# Reshaping a Nanobody Interface on a Bacterial Dodecin

The target is a dodecin domain-containing protein from bacteria; dodecins are small proteins known for assembling into twelve-subunit shells that bind flavins. The binder is a nanobody, a single antibody domain that makes contact here through two of its loops, CDR2 and CDR3. Both chains are numbered sequentially, not by an antibody scheme. All structures and outcomes below were computed, with each mutation's effect inferred from a structure-prediction model's own assessment of the interface; nothing was measured.

Target sequence: MTIARVTEISATSPDSFDDAAKQGIERASKTLRGIKSAWIKDQNVMVEDGKITEFKVNLSVTFVLDD

Starting binder sequence: QVQLVETGGGLVQAGGSLRLSCAASGSISSIKSMGWFRQAPGKEREFVATIELKYGDTYYADSVKGRFTISRDNGKNMVYLQMHSLKPEDTAIYYCAALDFVIYQFEDDDAYWGQGTQVTVSS

Co-folded model of the target and the binder:
Amino acid sequence: MTIARVTEISATSPDSFDDAAKQGIERASKTLRGIKSAWIKDQNVMVEDGKITEFKVNLSVTFVLDD
Amino acid sequence: QVQLVETGGGLVQAGGSLRLSCAASGSISSIKSMGWFRQAPGKEREFVATIELKYGDTYYADSVKGRFTISRDNGKNMVYLQMHSLKPEDTAIYYCAALDFVIYQFEDDDAYWGQGTQVTVSS
């Protein structure tokens, strides 16, 4: 029986939103088995002295529990 | 190693308030989030609230939104759970958790856990 579940994670990167999402999913895969997709809930940037210093994404991650 | 110590639990009448505290010590530089879970007798441990330590973003279980507030004091490595409008169904052991990642509504085997503090809400 396959059951899909959803949880939210947050990740950051100094380089880009893409990198933040990639690193976030990579870290989450150590905890969550069967990650199938993620919905980007929102994106934020941190700014210091007129420059973006961090890219932050909040992801709604769908994963499957295999029994 | 990270050590977490909860305080502030107790007995309170329905409609009352309590404030829980969690002090973190040890190797805390890698900790990115702290939060609260609770476990009532005969039930699975459930998510209550999480705060991201760097930016202060907060996440709450639906059952506590509007009644509970999580906050932090990074200078003291402290996280607080202010509970208002308490109900008998809020009765549980409340556990502080710390993690090197920001995830909620899911227990993580890599999380650090406190020993728990009892909250009892009488009708």
């Amino acid at each position: 029986m396959t059951i899909a579940r959803v949880t939210e994670i947050s990740a950051t990167s100094p380089d880009s939103f893409d990198d933040a999402a990639k690193q976030g999913i990579e870290r989450a895969s150590k905890t969550l088995r069967g990650i199938k997709s993620a919905w980007i809930k929102d994106q934020n940037v941190m700014v210091e002295d007129g420059k973006i210093t961090e890219f932050k994404v909040n992801l709604s991650v769908t994963f499957v529990l295999d029994d | 190693q990270v050590q977490l110590v909860e305080t502030g639990g107790g007995l309170v009448q329905a409609g009352g308030s309590l404030r829980l505290s969690c002090a973190a010590s040890g190797s805390i530089s890698s900790i990115k989030s702290m939060g609260w879970f609770r476990q009532a007798p005969g039930k699975e441990r459930e998510f209550v609230a999480t705060i991201e330590l760097k930016y202060g973003d907060t996440y709450y279980a639906d059952s506590v939104k509007g009644r509970f507030t999580i906050s932090r004091d990074n200078g003291k490595n402290m996280v607080y759970l202010q509970m208002h409008s308490l109900k008998p169904e809020d009765t549980a052991i409340y556990y502080c958790a710390a993690l090197d990642f920001v995830i909620y509504q899911f227990e993580d085997d890599d999380a650090y856990w406190g020993q728990g503090t009892q909250v009892t809400v009488s009708s």

## The site on the target

The site combines β-strands with one face of a helix. The strand running from Arg5 to Thr12 offers backbone as well as side chains, and neighboring strands add Met46, Glu54, Lys56 and Asn58. The helix supplies Arg27, Ala28 and Thr31, with Leu32 just beyond. In the starting model, CDR2 met the charged strand residues, while CDR3 lay along the first strand and reached the helix.

Each trial below was compared with the template, meaning the best design up to that point.

## The edges of CDR2 and CDR3

Trial 1 combined E52D+Q105N. Binder Glu52, in CDR2, sat at the margin of target Lys56, and Gln105, in CDR3, only grazed target Val6 and Thr7. The complex between the target and the E52D+Q105N variant was predicted to bind as tightly as the template, which was kept. Both new side chains stayed peripheral. Each mutation shortened a side chain without changing its charge or polar character, which may be why little changed.

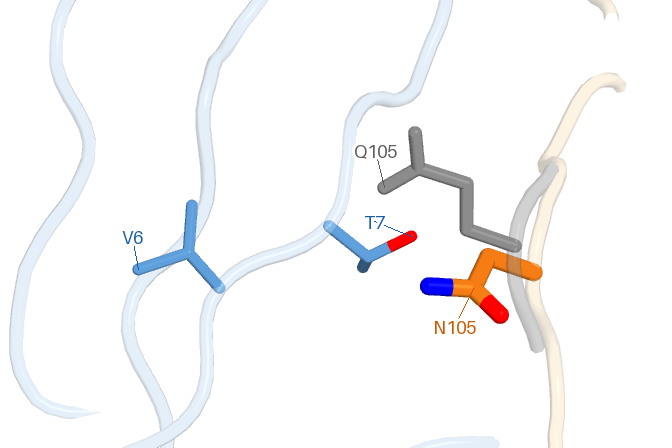
Q105N in CDR3, shown beside target Val6 and Thr7. The close-ups each come from a single predicted structure, whose polar contacts are dashed; only those that persist from model to model count as bonds in the text.

Trial 2 tested F101Y. Phe101, in CDR3, packed against target Ile9, Gly24, Arg27 and Ala28. The predicted outcome of F101Y was no real change in binding, so the template stayed. Tyr101 still packed on Arg27 and Ala28, and both residues are aromatic, so the core of the contact probably survived the added hydroxyl.

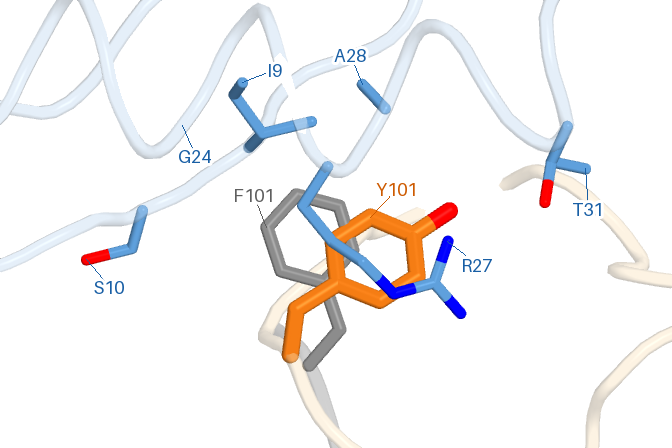
F101Y in CDR3, near target Ile9, Arg27, Ala28 and Thr31.

Trial 3 joined D57Q+D108S. Asp57, in CDR2, formed a salt bridge with target Lys56; Asp108, in CDR3, had one with Arg27 and a hydrogen bond to Thr31. The D57Q+D108S variant was a keeper, predicted to bind the target better, and became the template. Gln57 hydrogen-bonded to Lys56 and Asn58, while the binder's Asp110 took over the contacts with Arg27 and Thr31. That handover may have offset the charge lost at 108, but the pair cannot be separated.

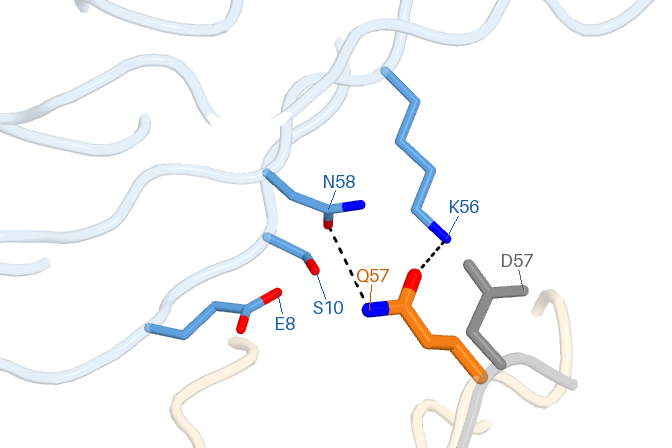
D57Q in CDR2, facing target Lys56 and Asn58.

## The hydrophobic stretch of CDR3

Trial 4 paired F101L+I103L. Phe101 packed on target Arg27, Ala28 and Thr31, and Ile103 on Thr7, Ile9 and Leu32. Following F101L+I103L, the modelled complex showed impaired binding, and the template stayed. Leu101 lost Thr31, and Leu103 kept only Thr7. The shrunken contact fits the result, though neither mutation can be blamed alone.

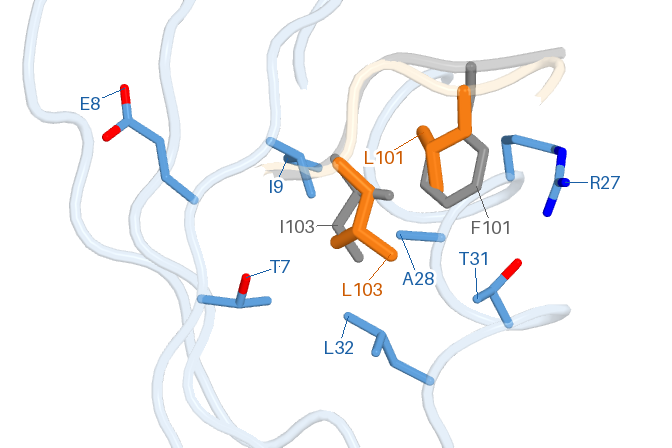
F101L and I103L, with target Thr7, Ile9, Arg27, Ala28, Thr31 and Leu32.

## The tyrosine of CDR2

Trial 5 tested Y55F, which removes one hydroxyl. Tyr55 packed on target Met46 and hydrogen-bonded to Glu54. The interaction between the target and the Y55F variant was predicted to suffer, and the template was retained. Phe55 packed more widely, reaching Thr12, Asn44 and Val45, but could not replace the hydrogen bond. The salt bridge from binder Glu52 to Lys56 also vanished. Polar contact here probably mattered more than extra hydrophobic surface.

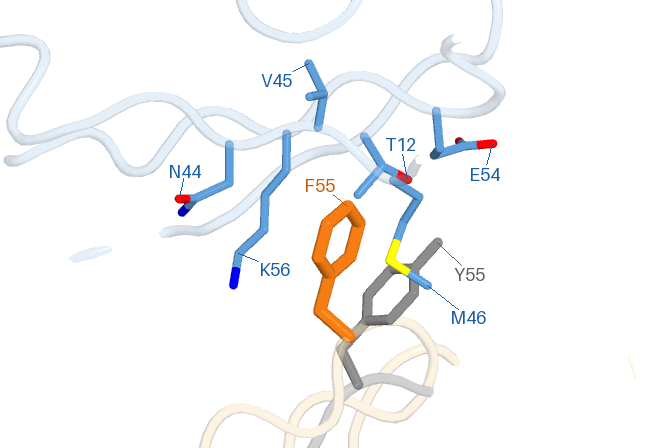
Y55F in CDR2, surrounded by target Thr12, Met46, Glu54 and Lys56.

## The helix-facing end of CDR3

Trial 6 combined S108D+D110Y. Ser108 lay at the margin of target Thr31, while Asp110 held Arg27 in a salt bridge and hydrogen-bonded to Thr31. Relative to the template, S108D+D110Y seemed, in the prediction, to strongly disfavor complex formation, so it was not carried forward. The model could not place the variant reliably, leaving no new contacts to read. Losing the negative charge at 110 may have contributed, and Asp108 evidently did not make up for it.

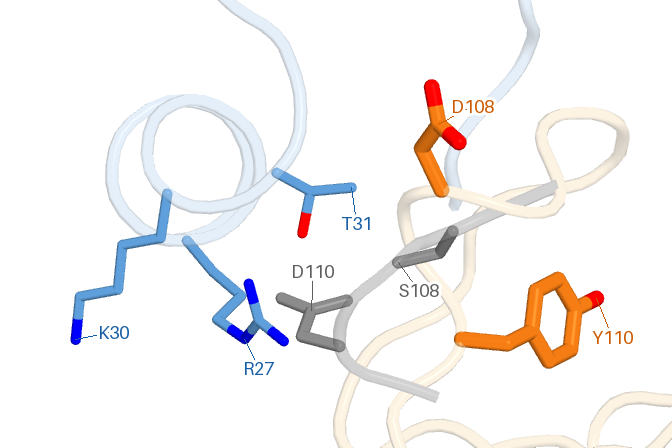
S108D and D110Y laid onto the earlier pose, near target Arg27 and Thr31.

## The CDR3 backbone along the first strand

Trial 7 paired V102T+Y104G. Val102 shared a backbone-to-backbone hydrogen bond with target Ser10 and packed on it. Tyr104 paired its backbone with Glu8, packed on Glu8 and Ile9, and hydrogen-bonded to Ser10. The complex between the target and the V102T+Y104G variant was predicted to bind less tightly than the template, which stayed. Thr102 kept its contacts; Gly104 kept only the backbone pairing with Glu8. The missing aromatic side chain is the likelier cause, although the trial does not isolate it.

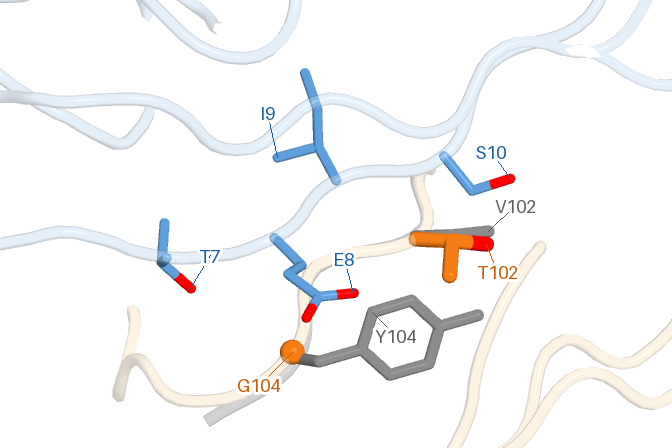
V102T and Y104G, alongside target Thr7, Glu8, Ile9 and Ser10.

Trial 8 joined I103L+S108E. Ile103 packed on target Thr7, Ile9 and Leu32, and Ser108 sat lightly against Thr31. The predicted outcome of I103L+S108E was a large loss of binding, and the template was unchanged. With no trustworthy placement of the variant, the contacts cannot say which mutation did more harm.

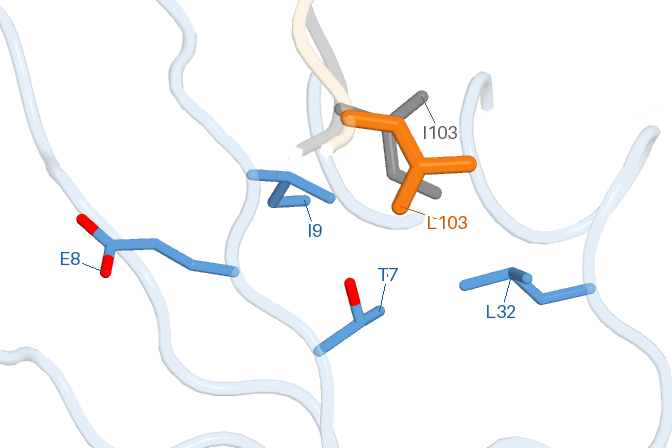
I103L in CDR3, near target Thr7, Ile9 and Leu32.

## Charge in CDR2

Trial 9 combined K54E+Q57D. Lys54 formed a salt bridge with target Glu54, and Gln57 hydrogen-bonded to Lys56 and Asn58. The K54E+Q57D variant was a drop, predicted to bind the target worse. Asp57 did form a salt bridge with Lys56, but Glu54 of the binder found no stable partner, and Tyr55 lost its hydrogen bond to the target's Glu54. Putting a negative charge where a positive one had met an acidic residue plausibly outweighed the new bridge.

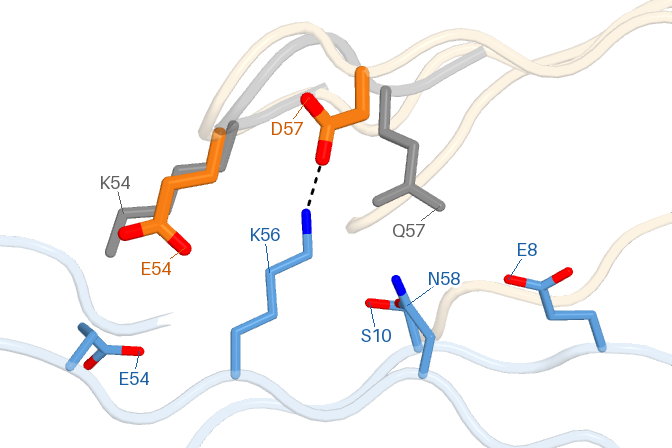
K54E and Q57D in CDR2, near target Glu54, Lys56 and Asn58.

## The valine beside Ser10

Trial 10 tested V102S on its own. Val102 both packed on target Ser10 and paired with it through the backbone. Following V102S, the complex showed severely impaired binding in the prediction, and the template stayed. No reliable pose was available to show what changed. Serine is smaller and more polar than valine, so lost hydrophobic bulk is a reasonable suspicion, not a demonstrated cause.

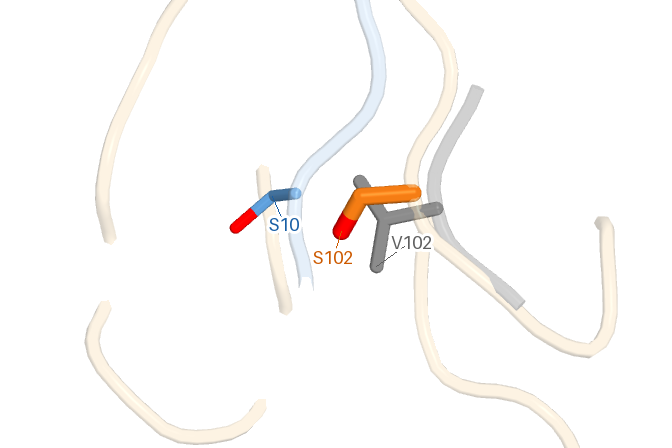
V102S in CDR3, beside target Ser10.

## The Lys54–Tyr55 pair

Trial 11 combined K54R+Y55F. Lys54 held target Glu54 in a salt bridge, and Tyr55 hydrogen-bonded to the same residue while packing on Met46. The interaction between the target and the K54R+Y55F variant was predicted to suffer, so the template was kept. Arg54 preserved the salt bridge and added packing on Met46; Phe55 again packed broadly without the hydrogen bond. As with Y55F alone, the missing hydroxyl is a plausible reason.

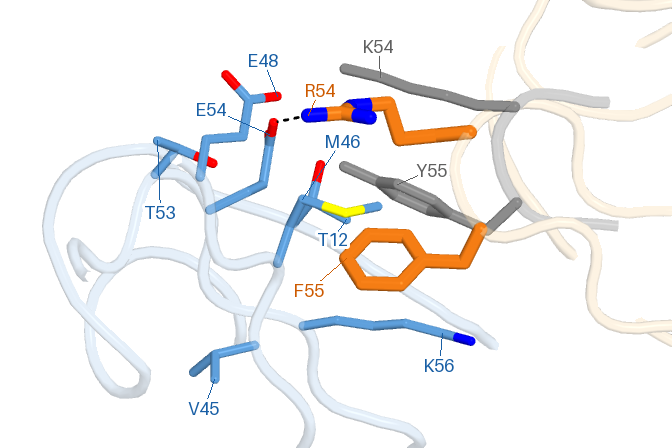
K54R and Y55F in CDR2, near target Met46, Glu54 and Lys56.

## Position 59, opposite Glu8

Trial 12 tested Y59R. Tyr59, in CDR2, had only slight contact with target Glu8. Relative to the template, Y59R seemed, in the prediction, to favor complex formation, and it was carried forward. Arg59 formed a salt bridge with Glu8, a natural match of opposite charges, despite lying near the like-charged target Lys41. Gln57 also gained a hydrogen bond to Ser10.

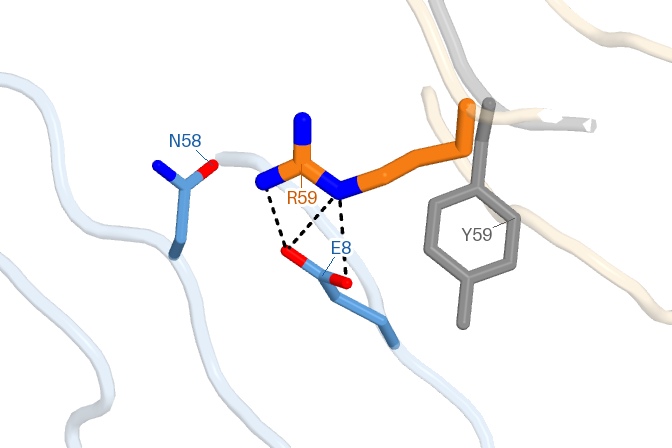
Y59R in CDR2, facing target Glu8 and Asn58.

## Position 103, over Thr7 and Ile9

Trial 13 tested I103N. Ile103 packed on target Thr7, Ile9 and Leu32. The complex between the target and the I103N variant was predicted to bind less tightly than the template, which stayed. Asn103 hydrogen-bonded to Thr7 but packed only on Ile9. Binder Gln105 gained hydrogen bonds to Thr7 and the backbone of Glu8, yet the salt bridge from binder Glu52 to Lys56 disappeared. The new polar contacts apparently did not cover the losses.

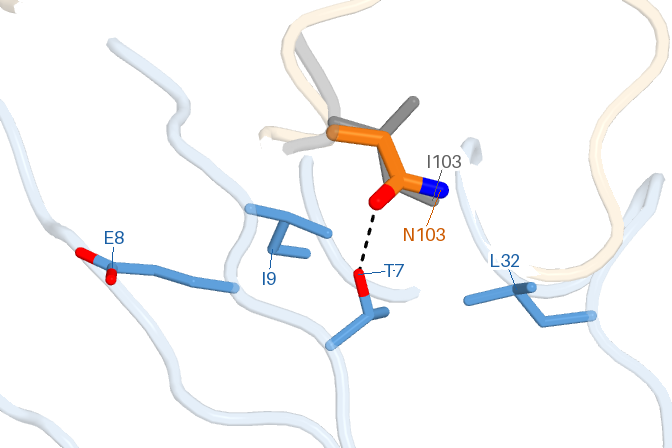
I103N in CDR3, near target Thr7, Glu8, Ile9 and Leu32.

Trial 14 joined R59M+I103E. Arg59 held target Glu8 in a salt bridge, and Ile103 again packed on Thr7, Ile9 and Leu32. The predicted outcome of R59M+I103E was a gain in binding, making this variant the template. Met59 packed on Glu8, while Glu103 hydrogen-bonded to Thr7 and packed on Thr7 and Ile9. Gln105 gained the same bonds as in the I103N model, so those alone do not explain the gain. A new salt bridge between binder Glu107 and target Arg5 may have helped; the separate contributions remain unknown.

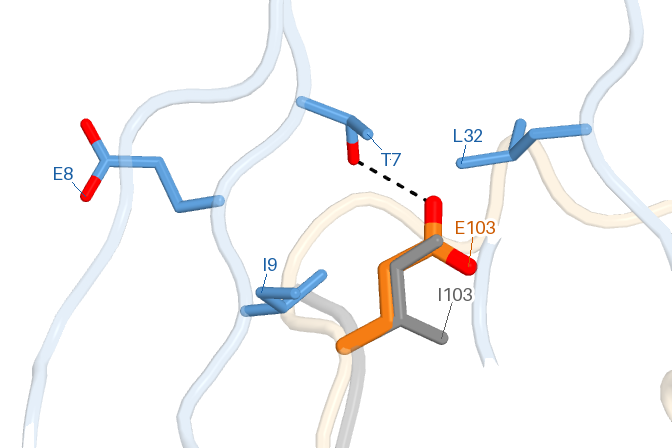
I103E in CDR3, near target Thr7, Glu8, Ile9 and Leu32.

## The glutamine beside Thr7 and Glu8

Trial 15 combined K54R+Q105L. Lys54 still bridged target Glu54, and Gln105 now hydrogen-bonded to Thr7 and the backbone of Glu8 while packing on Glu8. The K54R+Q105L variant was a drop, predicted to bind the target far worse. Its pose was too uncertain to interpret. Leucine cannot form the side-chain hydrogen bonds of glutamine, which offers a likely reason, though K54R changed at the same time.

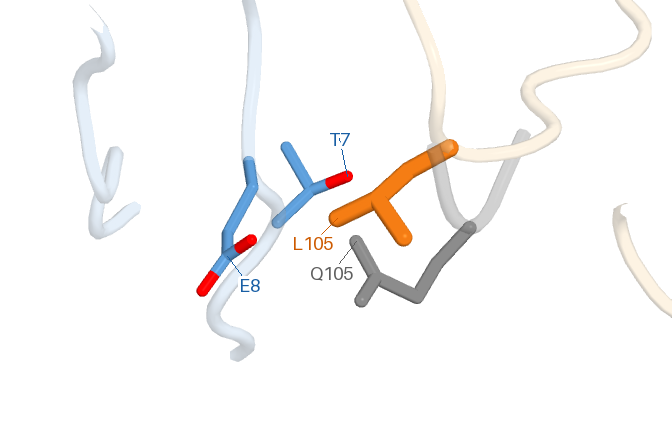
Q105L in CDR3, near target Thr7 and Glu8.

Trial 16 tested Q105A alone, at the same hydrogen-bonding position. Following Q105A, the modelled complex showed badly impaired binding, and the template was retained. Ala105 merely grazed target Thr7. The loss of glutamine's polar group and length probably accounts for much of the damage.

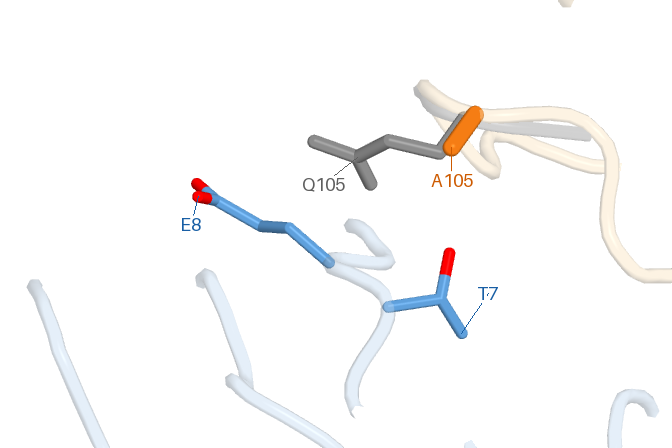
Q105A in CDR3, near target Thr7 and Glu8.

## The serine against Thr31

Trial 17 tested S108T. In the current template, Ser108 hydrogen-bonded to target Thr31 and packed on it. The interaction between the target and the S108T variant was predicted to suffer, leaving the template in place. Thr108 kept the hydrogen bond but not the packing, perhaps because the larger side chain fitted less well.

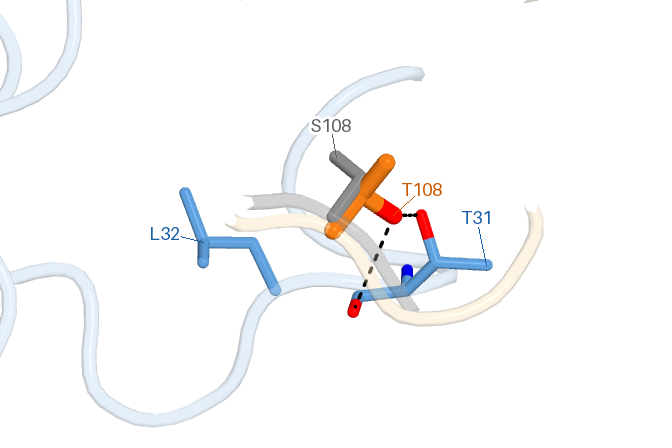
S108T in CDR3, near target Thr31 and Leu32.

## The tyrosine over Glu8, Ile9 and Ser10

Trial 18 tested Y104W. Tyr104 paired its backbone with target Glu8, packed on Glu8 and Ile9, and hydrogen-bonded to Ser10. Relative to the template, Y104W seemed, in the prediction, to disfavor complex formation, and it was set aside. Trp104 retained all these contacts, while Gln57 lost its hydrogen bond to Asn58. That distant change is at best a partial explanation.

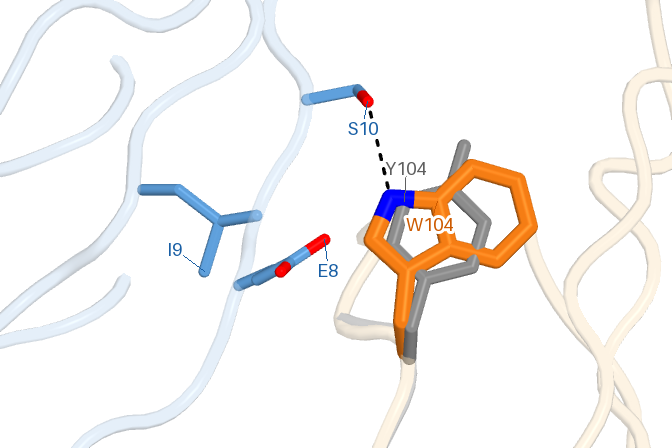
Y104W in CDR3, near target Glu8, Ile9 and Ser10.

Trial 19 combined Y104Q+S108R, replacing that tyrosine and the serine touching target Thr31. The complex between the target and the Y104Q+S108R variant was predicted to bind far less tightly than the template, which stayed. No dependable pose emerged. Loss of the aromatic ring and a bulky positive charge near target Arg27 are both plausible problems, but they cannot be separated.

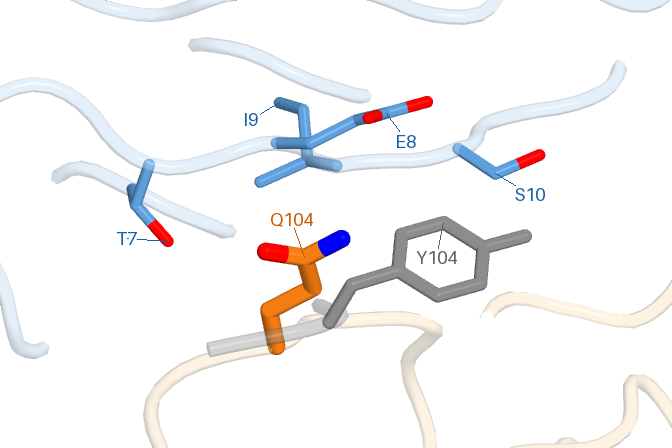
Y104Q in CDR3, near target Thr7, Glu8, Ile9 and Ser10.

The overall best was therefore the template set in trial 14, carrying D57Q+Y59M+I103E+D108S relative to the start and predicted to bind far better than it.

Final binder sequence: QVQLVETGGGLVQAGGSLRLSCAASGSISSIKSMGWFRQAPGKEREFVATIELKYGQTMYADSVKGRFTISRDNGKNMVYLQMHSLKPEDTAIYYCAALDFVEYQFESDDAYWGQGTQVTVSS

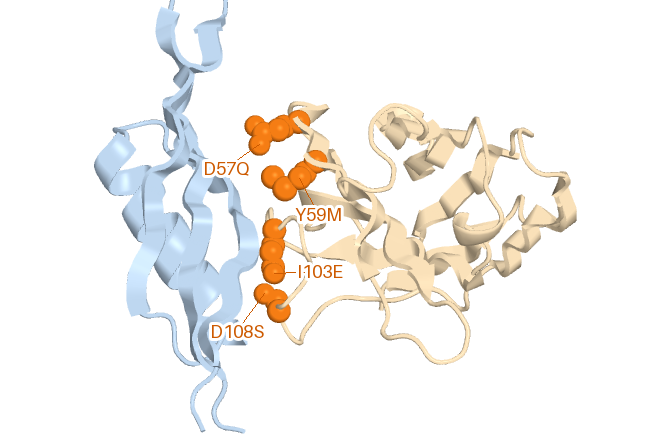
The whole final complex, with the target in pale blue, the binder in pale orange and the side chains that differ from the start as orange spheres.

## What this target wants from a binder

The predictions favor a CDR3 that lies along the target's first strand. Position 102 needs a side chain like valine: serine alone was sharply unfavorable, while threonine was tested only alongside Y104G. Position 104 favors tyrosine, since even tryptophan cost binding and glycine and glutamine appeared only in losing pairs. Once position 105 engages Thr7 and Glu8, it favors glutamine; alanine was a severe loss.

Position 103 shows that polarity alone is not enough. Asparagine lost ground, whereas glutamate gained it alongside R59M, and leucine appeared only in losing pairs. Toward the helix, an aromatic residue suits position 101, where phenylalanine and tyrosine ranked alike. Small serine suits 108, with threonine already worse, and an acid at 110 can meet Arg27, although its replacement was never tested alone.

In CDR2, the predictions favor tyrosine at 55 for its hydrogen bond to target Glu54, and a positive charge at 54 facing that same residue, though position 54 was never changed alone. Glutamine at 57 served well within a winning pair. Position 59 is more flexible: arginine improved on tyrosine, and methionine was then accepted together with I103E.

The main things to avoid are stripping polar groups from residues that hydrogen-bond to the target, placing an acid opposite Glu54, and adding bulk at 108. One caution applies throughout: a new contact in a model did not guarantee a better prediction.